# Substitutions in a nanobody designed against a DZANK-type protein

The target is a bacterial DZANK-type domain-containing protein.

Target sequence, possibly a single domain: MAVCNRCGKEMSDASVTTCEGNDSVTYPDGKALPTVPYDPGRLHLPKWFRCPDCNVVPGGRHHSNCDQEYCPNCGGQLISCDCFDAV

Starting nanobody (VHH), numbered sequentially like the target: QVQLVETGGGLVQPGGSLKLSCAASGSTSSIIYYGWYRQAPGKQRELVATMYGDRPEISEDSVKGRFTISRDNAKNTVYLQMNSLKPEDTAVYYCNAISKYYHTTYYWGQGTQVTVSS

Predicted complex (target, then binder):
Amino acid sequence: MAVCNRCGKEMSDASVTTCEGNDSVTYPDGKALPTVPYDPGRLHLPKWFRCPDCNVVPGGRHHSNCDQEYCPNCGGQLISCDCFDAV
Amino acid sequence: QVQLVETGGGLVQPGGSLKLSCAASGSTSSIIYYGWYRQAPGKQRELVATMYGDRPEISEDSVKGRFTISRDNAKNTVYLQMNSLKPEDTAVYYCNAISKYYHTTYYWGQGTQVTVSS
């Protein structure tokens, strides 16, 4: 398991519930949107189910590079969506 | 890549029993979670039971005491035993799995119909 580059916390530590400082996404054009918190209900998972990639609790903010984080602009996968392509 | 196939659905009278199977194939060693879900016509899909690793849980209050989830690791199969069936249990039942290998992937079966009617 790895330490998050943003908040410095160990992601496998069950006492770590959220990534401090993951409040907004800034895009190449300067637009900033609030991050999408982890919601297991979006995938019909149990309400207690922690993020299977970055281990945050429901309502928590995803750790850096989490493959489960959605882009607030397009709704796709944040780490791979086209919203960060040069304008 | 994982494939899930549900079997065991059918028509049953109220009070009857059915045992559903979810057979997983492919890269099954990376599966960390199985879930049984159901969706009745005109209703949202709802979580019925989970198998998180080897820990079973019945998630829907209306089926507690009537439904049991179990697992056969040698067959890569998860079962849903449904007893004392009621008309309100009528739905398509789906198996879901979460695999964590390089990245997290969600898999769904095609579903099996359960109909409880006289």

All structures and outcomes here are computed predictions, and binding has not been measured.

## 1. T50L and Y106N

With T50L in CDR2 and Y106N in CDR3, the nanobody is predicted to bind much worse than the starting design, the first incumbent. Its T50 originally grazes target P46 and W48, while its Y106 lies against target L43 and Q68 and hydrogen-bonds to the latter. The mutant cannot be placed reliably, but the short asparagine plausibly leaves the ring's surface uncovered.

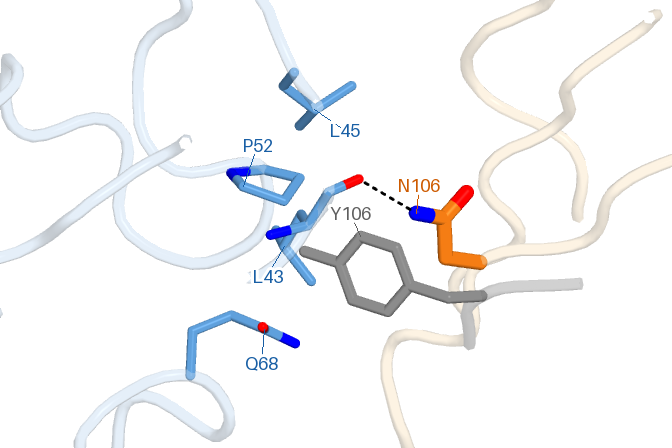
Y106N near target L43, L45, P52 and Q68, with the old side chain gray, the new one orange and target residues blue. Here and below, any dashes link polar atoms that lie close in one sampled model; the text follows the consensus of the predictions, so the two can differ.

## 2. Y33R and Y52F

The predicted effect of Y33R (CDR1) with Y52F (CDR2) is strongly negative. In the incumbent, Y33 rests on target L45, P46 and F49, and Y52 on target W48 and F49. No dependable complex emerges. Phenylalanine keeps the ring at 52, so the likelier cause is a charged arginine facing a nonpolar patch.

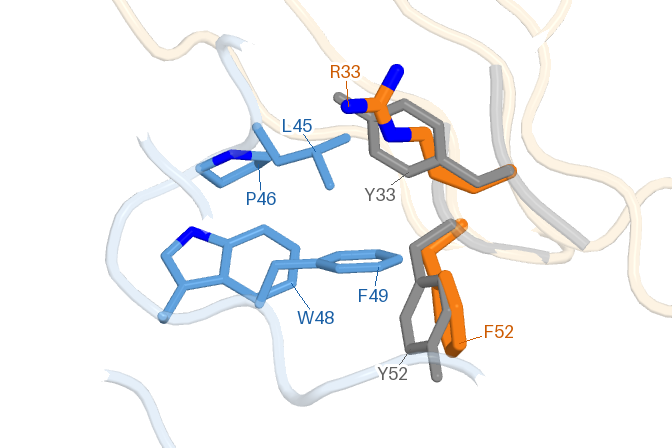
Y33R and Y52F, overlaid on the earlier pose, with target L45, P46, W48 and F49.

## 3. E57K, H103N and Y106R

Combining E57K in CDR2 with H103N and Y106R in CDR3 gives a poorer predicted binder, with an uncertain placement. The incumbent's E57 contacts target W48 and accepts a hydrogen bond from it, which a lysine side chain cannot do. The mutant also gives up the Y106 ring beside target L43 and Q68, whereas H103 only brushes target D67 and has less to lose.

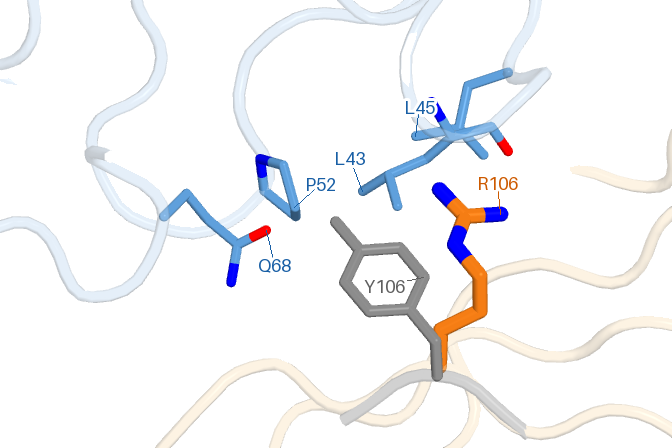
Y106R, overlaid on the earlier pose, with target L43, L45, P52 and Q68.

## 4. I32V, Y33F and I98R

Together, I32V and Y33F in CDR1 and I98R in CDR3 are predicted to destabilize the complex greatly. The incumbent's I32 just reaches target P52, while Y33 and I98 both cover target L45 and F49. The mutant's position is unresolved. The CDR1 changes are conservative, which suggests that the charge at 98 is the larger problem.

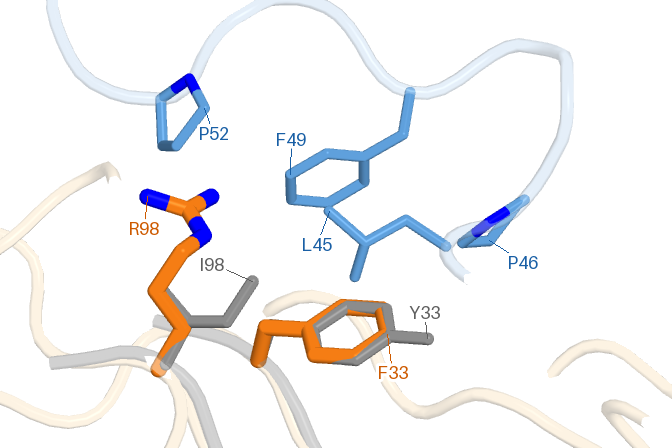
I98R and Y33F, overlaid on the earlier pose, with target L45, P46, F49 and P52.

## 5. Y33L and T104R

Predicted binding is much weaker with Y33L and the CDR3 substitution T104R. The incumbent's T104 sits against target P52 and Q68 and hydrogen-bonds to target D67 through both side chain and backbone. Arginine might pair with that aspartate, yet no reliable binding mode appears. It may be too long, or leucine may cover target L45, P46 and F49 less well than a flat ring.

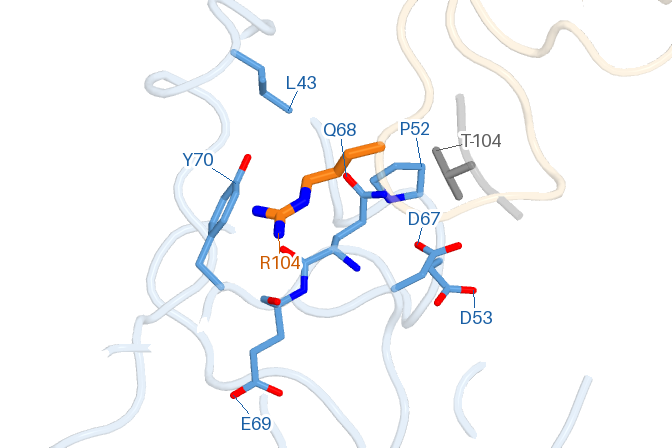
T104R, overlaid on the earlier pose, with target L43, P52, D53, D67, Q68, E69 and Y70.

## 6. H103R and Y106F

H103R with Y106F leaves predicted binding essentially unchanged, and the starting design remains the incumbent. The nanobody's R103 skims target D67, as histidine does, and also target I79. Its F106 keeps target L43 but loses Q68, including the hydrogen bond. Either the hydroxyl is worth little or the arginine offsets its loss.

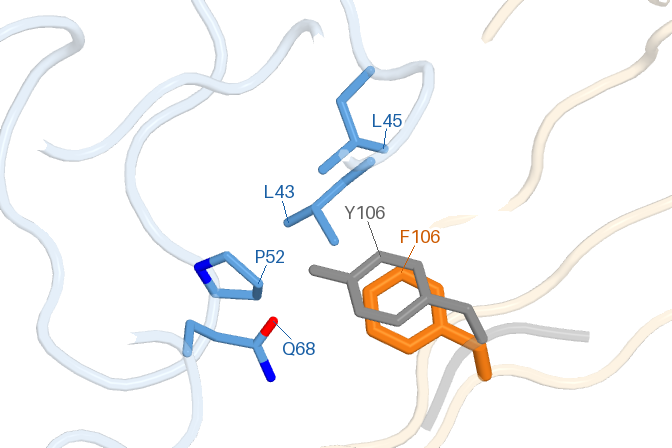
Y106F with target L43, L45, P52 and Q68.

## 7. Y33F and T104Q

A mutant carrying Y33F and T104Q is predicted to bind far worse, and its placement is unreliable. Phenylalanine retains a ring for target L45, P46 and F49, though without the hydroxyl. Glutamine is longer and more flexible than threonine and may fit poorly beside target P52, D67 and Q68. The two effects cannot be separated.

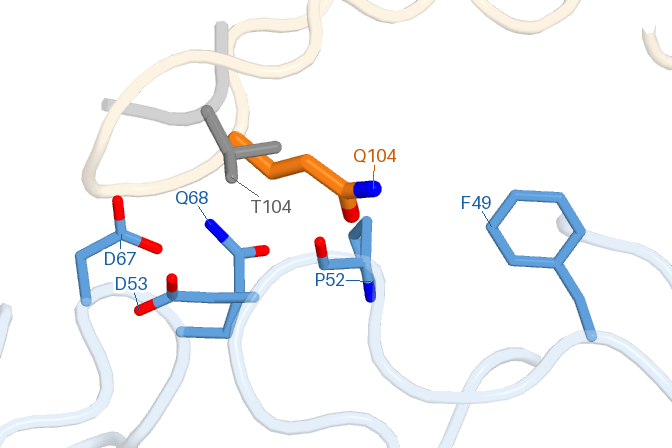
T104Q, overlaid on the earlier pose, with target F49, P52, D53, D67 and Q68.

## 8. Y101D and T104V

The CDR3 pair Y101D and T104V is predicted to stabilize the complex, and this mutant becomes the incumbent. V104 keeps target P52 and Q68 and adds D53, although the hydrogen bonds to target D67 are absent from this model. Valine has threonine's branched shape with a methyl replacing the hydroxyl, so fit may matter more here than polarity. Nanobody position 101 has no persistent target contact before or after, but could contribute indirectly.

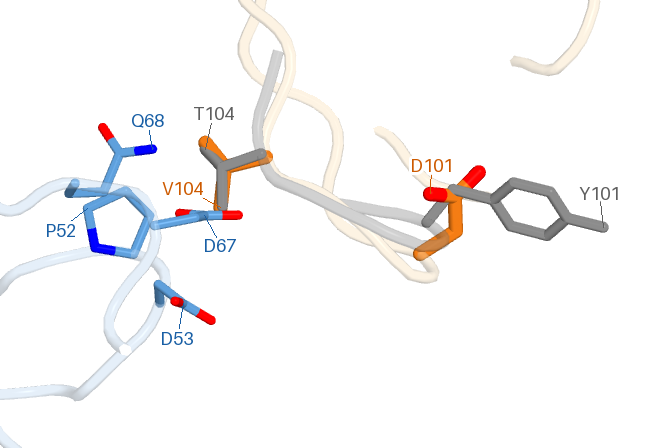
T104V and Y101D with target P52, D53, D67 and Q68.

## 9. Y52L and H103T

Y52L with H103T yields a much poorer predicted binder. The incumbent's Y52 lies on target W48 and F49, and its H103 only grazes target D67. Leucine is a chemically reasonable partner for aromatic rings, and with no trustworthy model of the mutant complex, the contacts do not explain the loss.

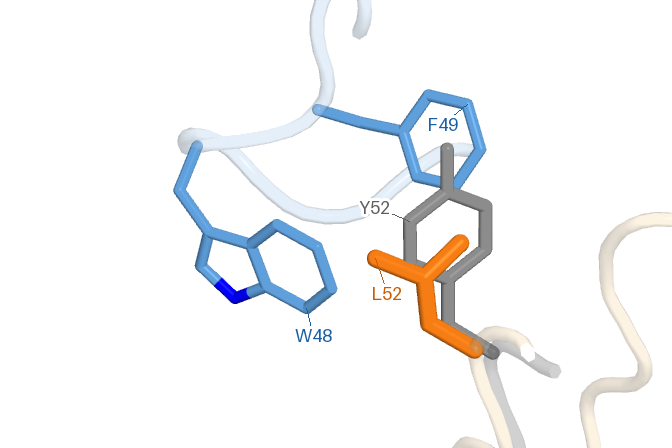
Y52L with target W48 and F49.

## 10. I32V, T50I and V104H

For I32V, T50I and V104H together, the predicted effect is strongly negative. In the incumbent, I32 lightly contacts target P52, T50 rests on target P46, and V104 fits against target P52, D53 and Q68. The mutant finds no convincing placement. Crowding at 50 or 104 is plausible, since both side chains grow.

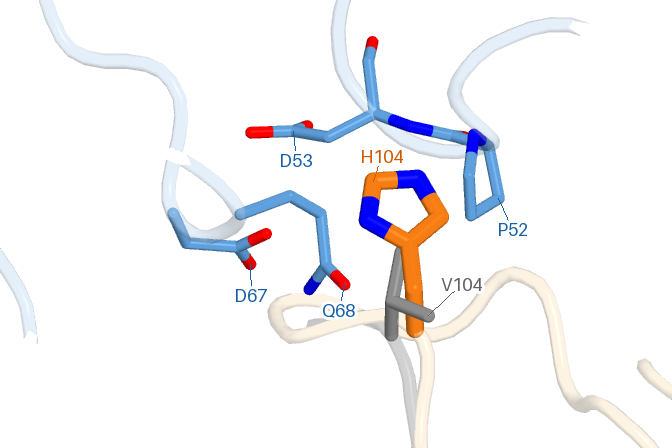
V104H, overlaid on the earlier pose, with target P52, D53, D67 and Q68.

## 11. Y52V and H103R

The nanobody is predicted to bind better with Y52V and H103R, and both pass into the new incumbent. V52 still contacts target W48 and F49, so reaching them needs no ring. Valine's compact shape may suit this spot better than the leucine of mutant 9. R103 meets target D67 more fully than histidine does and brings a complementary charge, though no salt bridge is modelled.

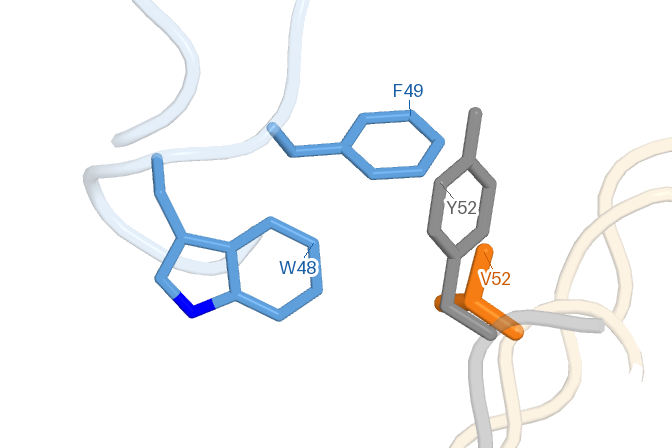
Y52V with target W48 and F49.

## 12. V52Y and Y106F

Predicted binding is weaker when V52Y restores the original tyrosine alongside Y106F. Y52 meets the same target residues as valine, W48 and F49, while F106 holds target L43 but again loses Q68. Because R103 and F106 together are neutral in mutant 6, the drop hints that valine is preferable at 52, although the lost hydrogen bond may share the blame.

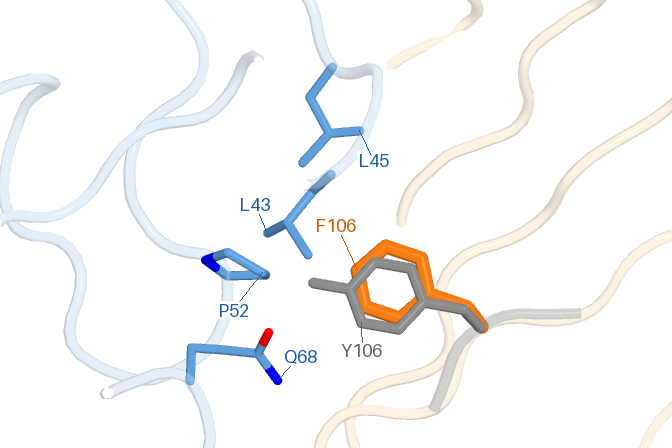
Y106F with target L43, L45, P52 and Q68.

## 13. V52Y and Y106H

V52Y paired with Y106H is predicted to destabilize the complex severely, leaving its geometry uncertain. This mutant differs from the previous one only at 106, so histidine appears less suitable there than phenylalanine. Its smaller, more polar ring is probably a poor partner for target L43.

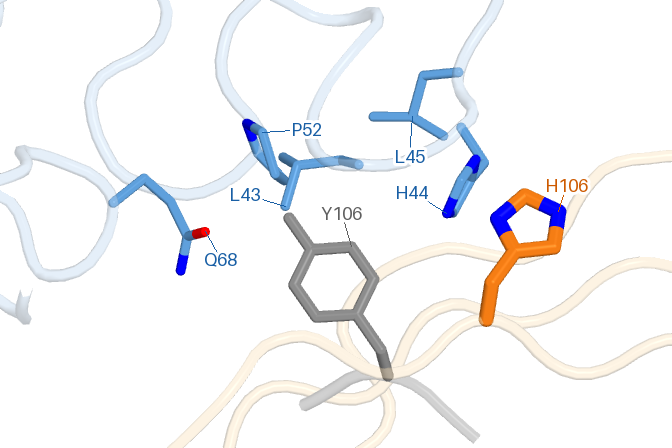
Y106H with target L43, H44, L45, P52 and Q68.

## 14. Y34R, R55L and P56L

Y34R in CDR1, with R55L and P56L in CDR2, gives a better predicted binder that takes over as incumbent. Where the nanobody's R55 merely skims target W48, L55 settles against it, offering a nonpolar surface to the indole ring. Positions 34 and 56 make no lasting target contact in either design, though they may influence loop shape.

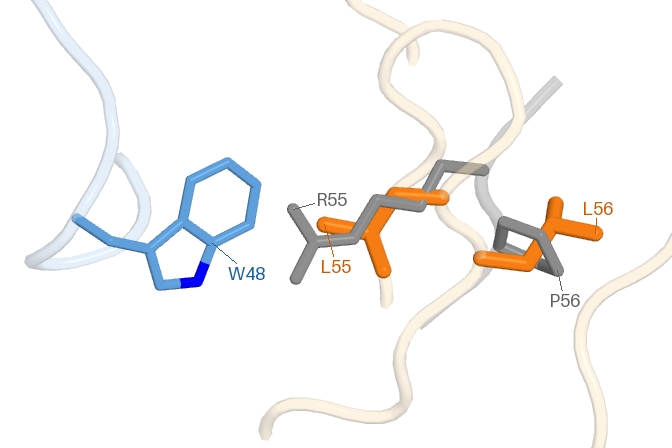
R55L and P56L with target W48.

## 15. I32L and L55A

The predicted effect of I32L with L55A is negative. The incumbent's I32 now rests on target P52, whereas L32 only brushes P52 and F49, and A55 no longer reaches target W48. The nanobody's I98 gains contact with P52, apparently without compensating. The result is consistent with a useful role for L55, though it does not isolate one.

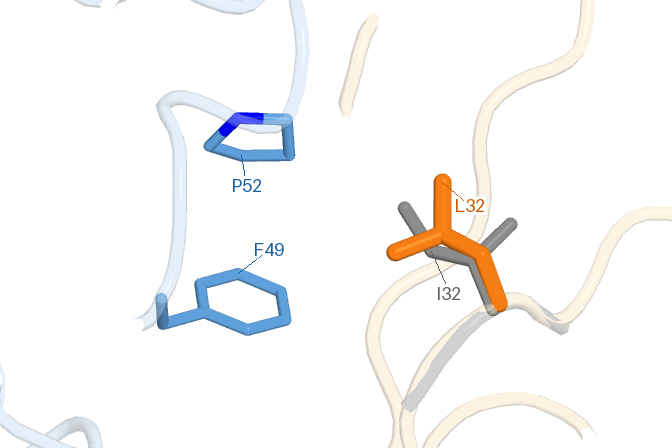
I32L with target F49 and P52.

## 16. I32Y and I98F

With I32Y and I98F, predicted binding is far weaker and no reliable complex forms in the model. The incumbent's isoleucines lie against target P52 (from 32) and target L45 and F49 (from 98). Both replacements offer nonpolar surface, so the bulk and shape of their rings are the likelier difficulty.

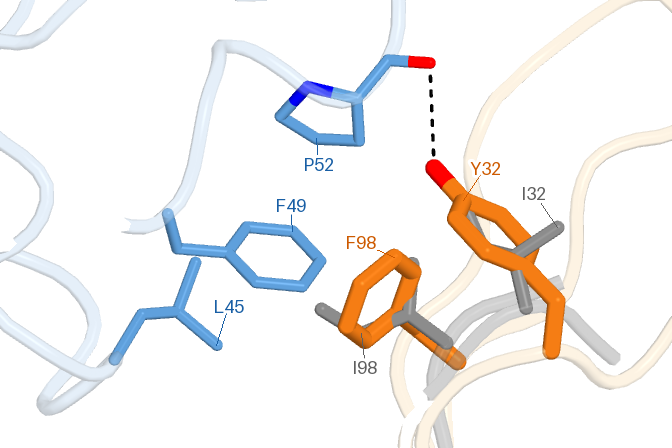
I98F and I32Y with target L45, F49 and P52.

## 17. Y33G, V104S and Y106F

The combination of Y33G, V104S and Y106F is predicted to bind much worse and cannot be positioned with confidence. Glycine removes the ring covering target L45, P46 and F49. Serine offers less surface than V104, which in this incumbent contacts target P52, D53, D67 and Q68 and hydrogen-bonds to D67 through its backbone. Phenylalanine lacks the hydroxyl for target Q68. These losses probably add up.

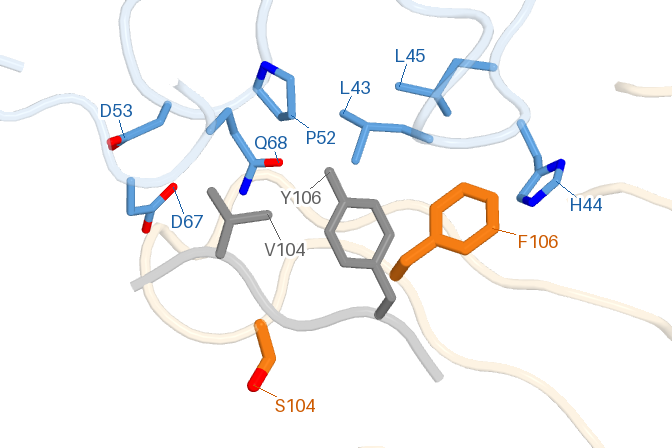
Y106F and V104S with target L43, H44, L45, P52, D53, D67 and Q68.

## The final design and what the target favors

Mutant 14 is the best design, carrying Y34R, Y52V, R55L, P56L, Y101D, H103R and T104V. It is predicted to bind far better than the starting nanobody, with moderate confidence in the modelled interface.

Final sequence: QVQLVETGGGLVQPGGSLKLSCAASGSTSSIIYRGWYRQAPGKQRELVATMVGDLLEISEDSVKGRFTISRDNAKNTVYLQMNSLKPEDTAVYYCNAISKDYRVTYYWGQGTQVTVSS

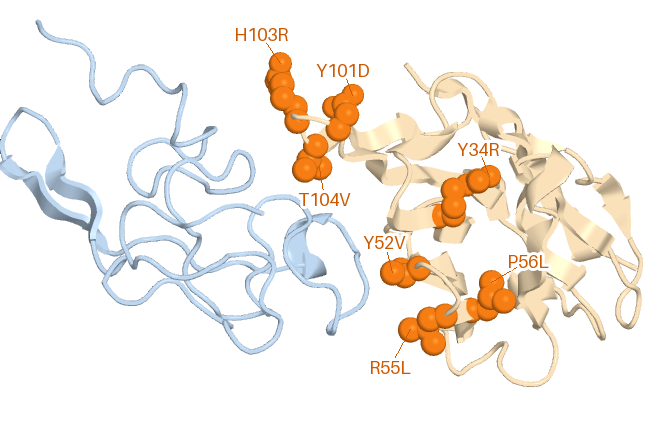
The final complex, with the target pale blue, the nanobody pale orange and side chains that differ from the start as orange spheres.

The predictions favor close nonpolar coverage of the target loop from L45 to P52. Nanobody Y33 and I98 cover L45 and F49, I32 meets P52, and Y33, T50 and framework L47 surround P46. Around target W48, they favor a compact valine at 52 and a leucine at 55, with E57 accepting a hydrogen bond.

In CDR3, the favored residues are a small branched valine at 104 and a six-membered aromatic ring at 106 against target L43, where tyrosine also bonds to Q68. Arginine is compatible with 103, near target D67. Two polar anchors persist but are never varied: framework Y37 hydrogen-bonds to the backbone of target H44, and K100 forms a salt bridge with target D53.

Every mutant combines substitutions, so preferences at single positions remain inferences. With that caveat, the predictions argue against replacing Y33, placing charge or extra bulk at 98, enlarging 50 or 104, shortening L55, or putting asparagine, arginine or histidine at 106.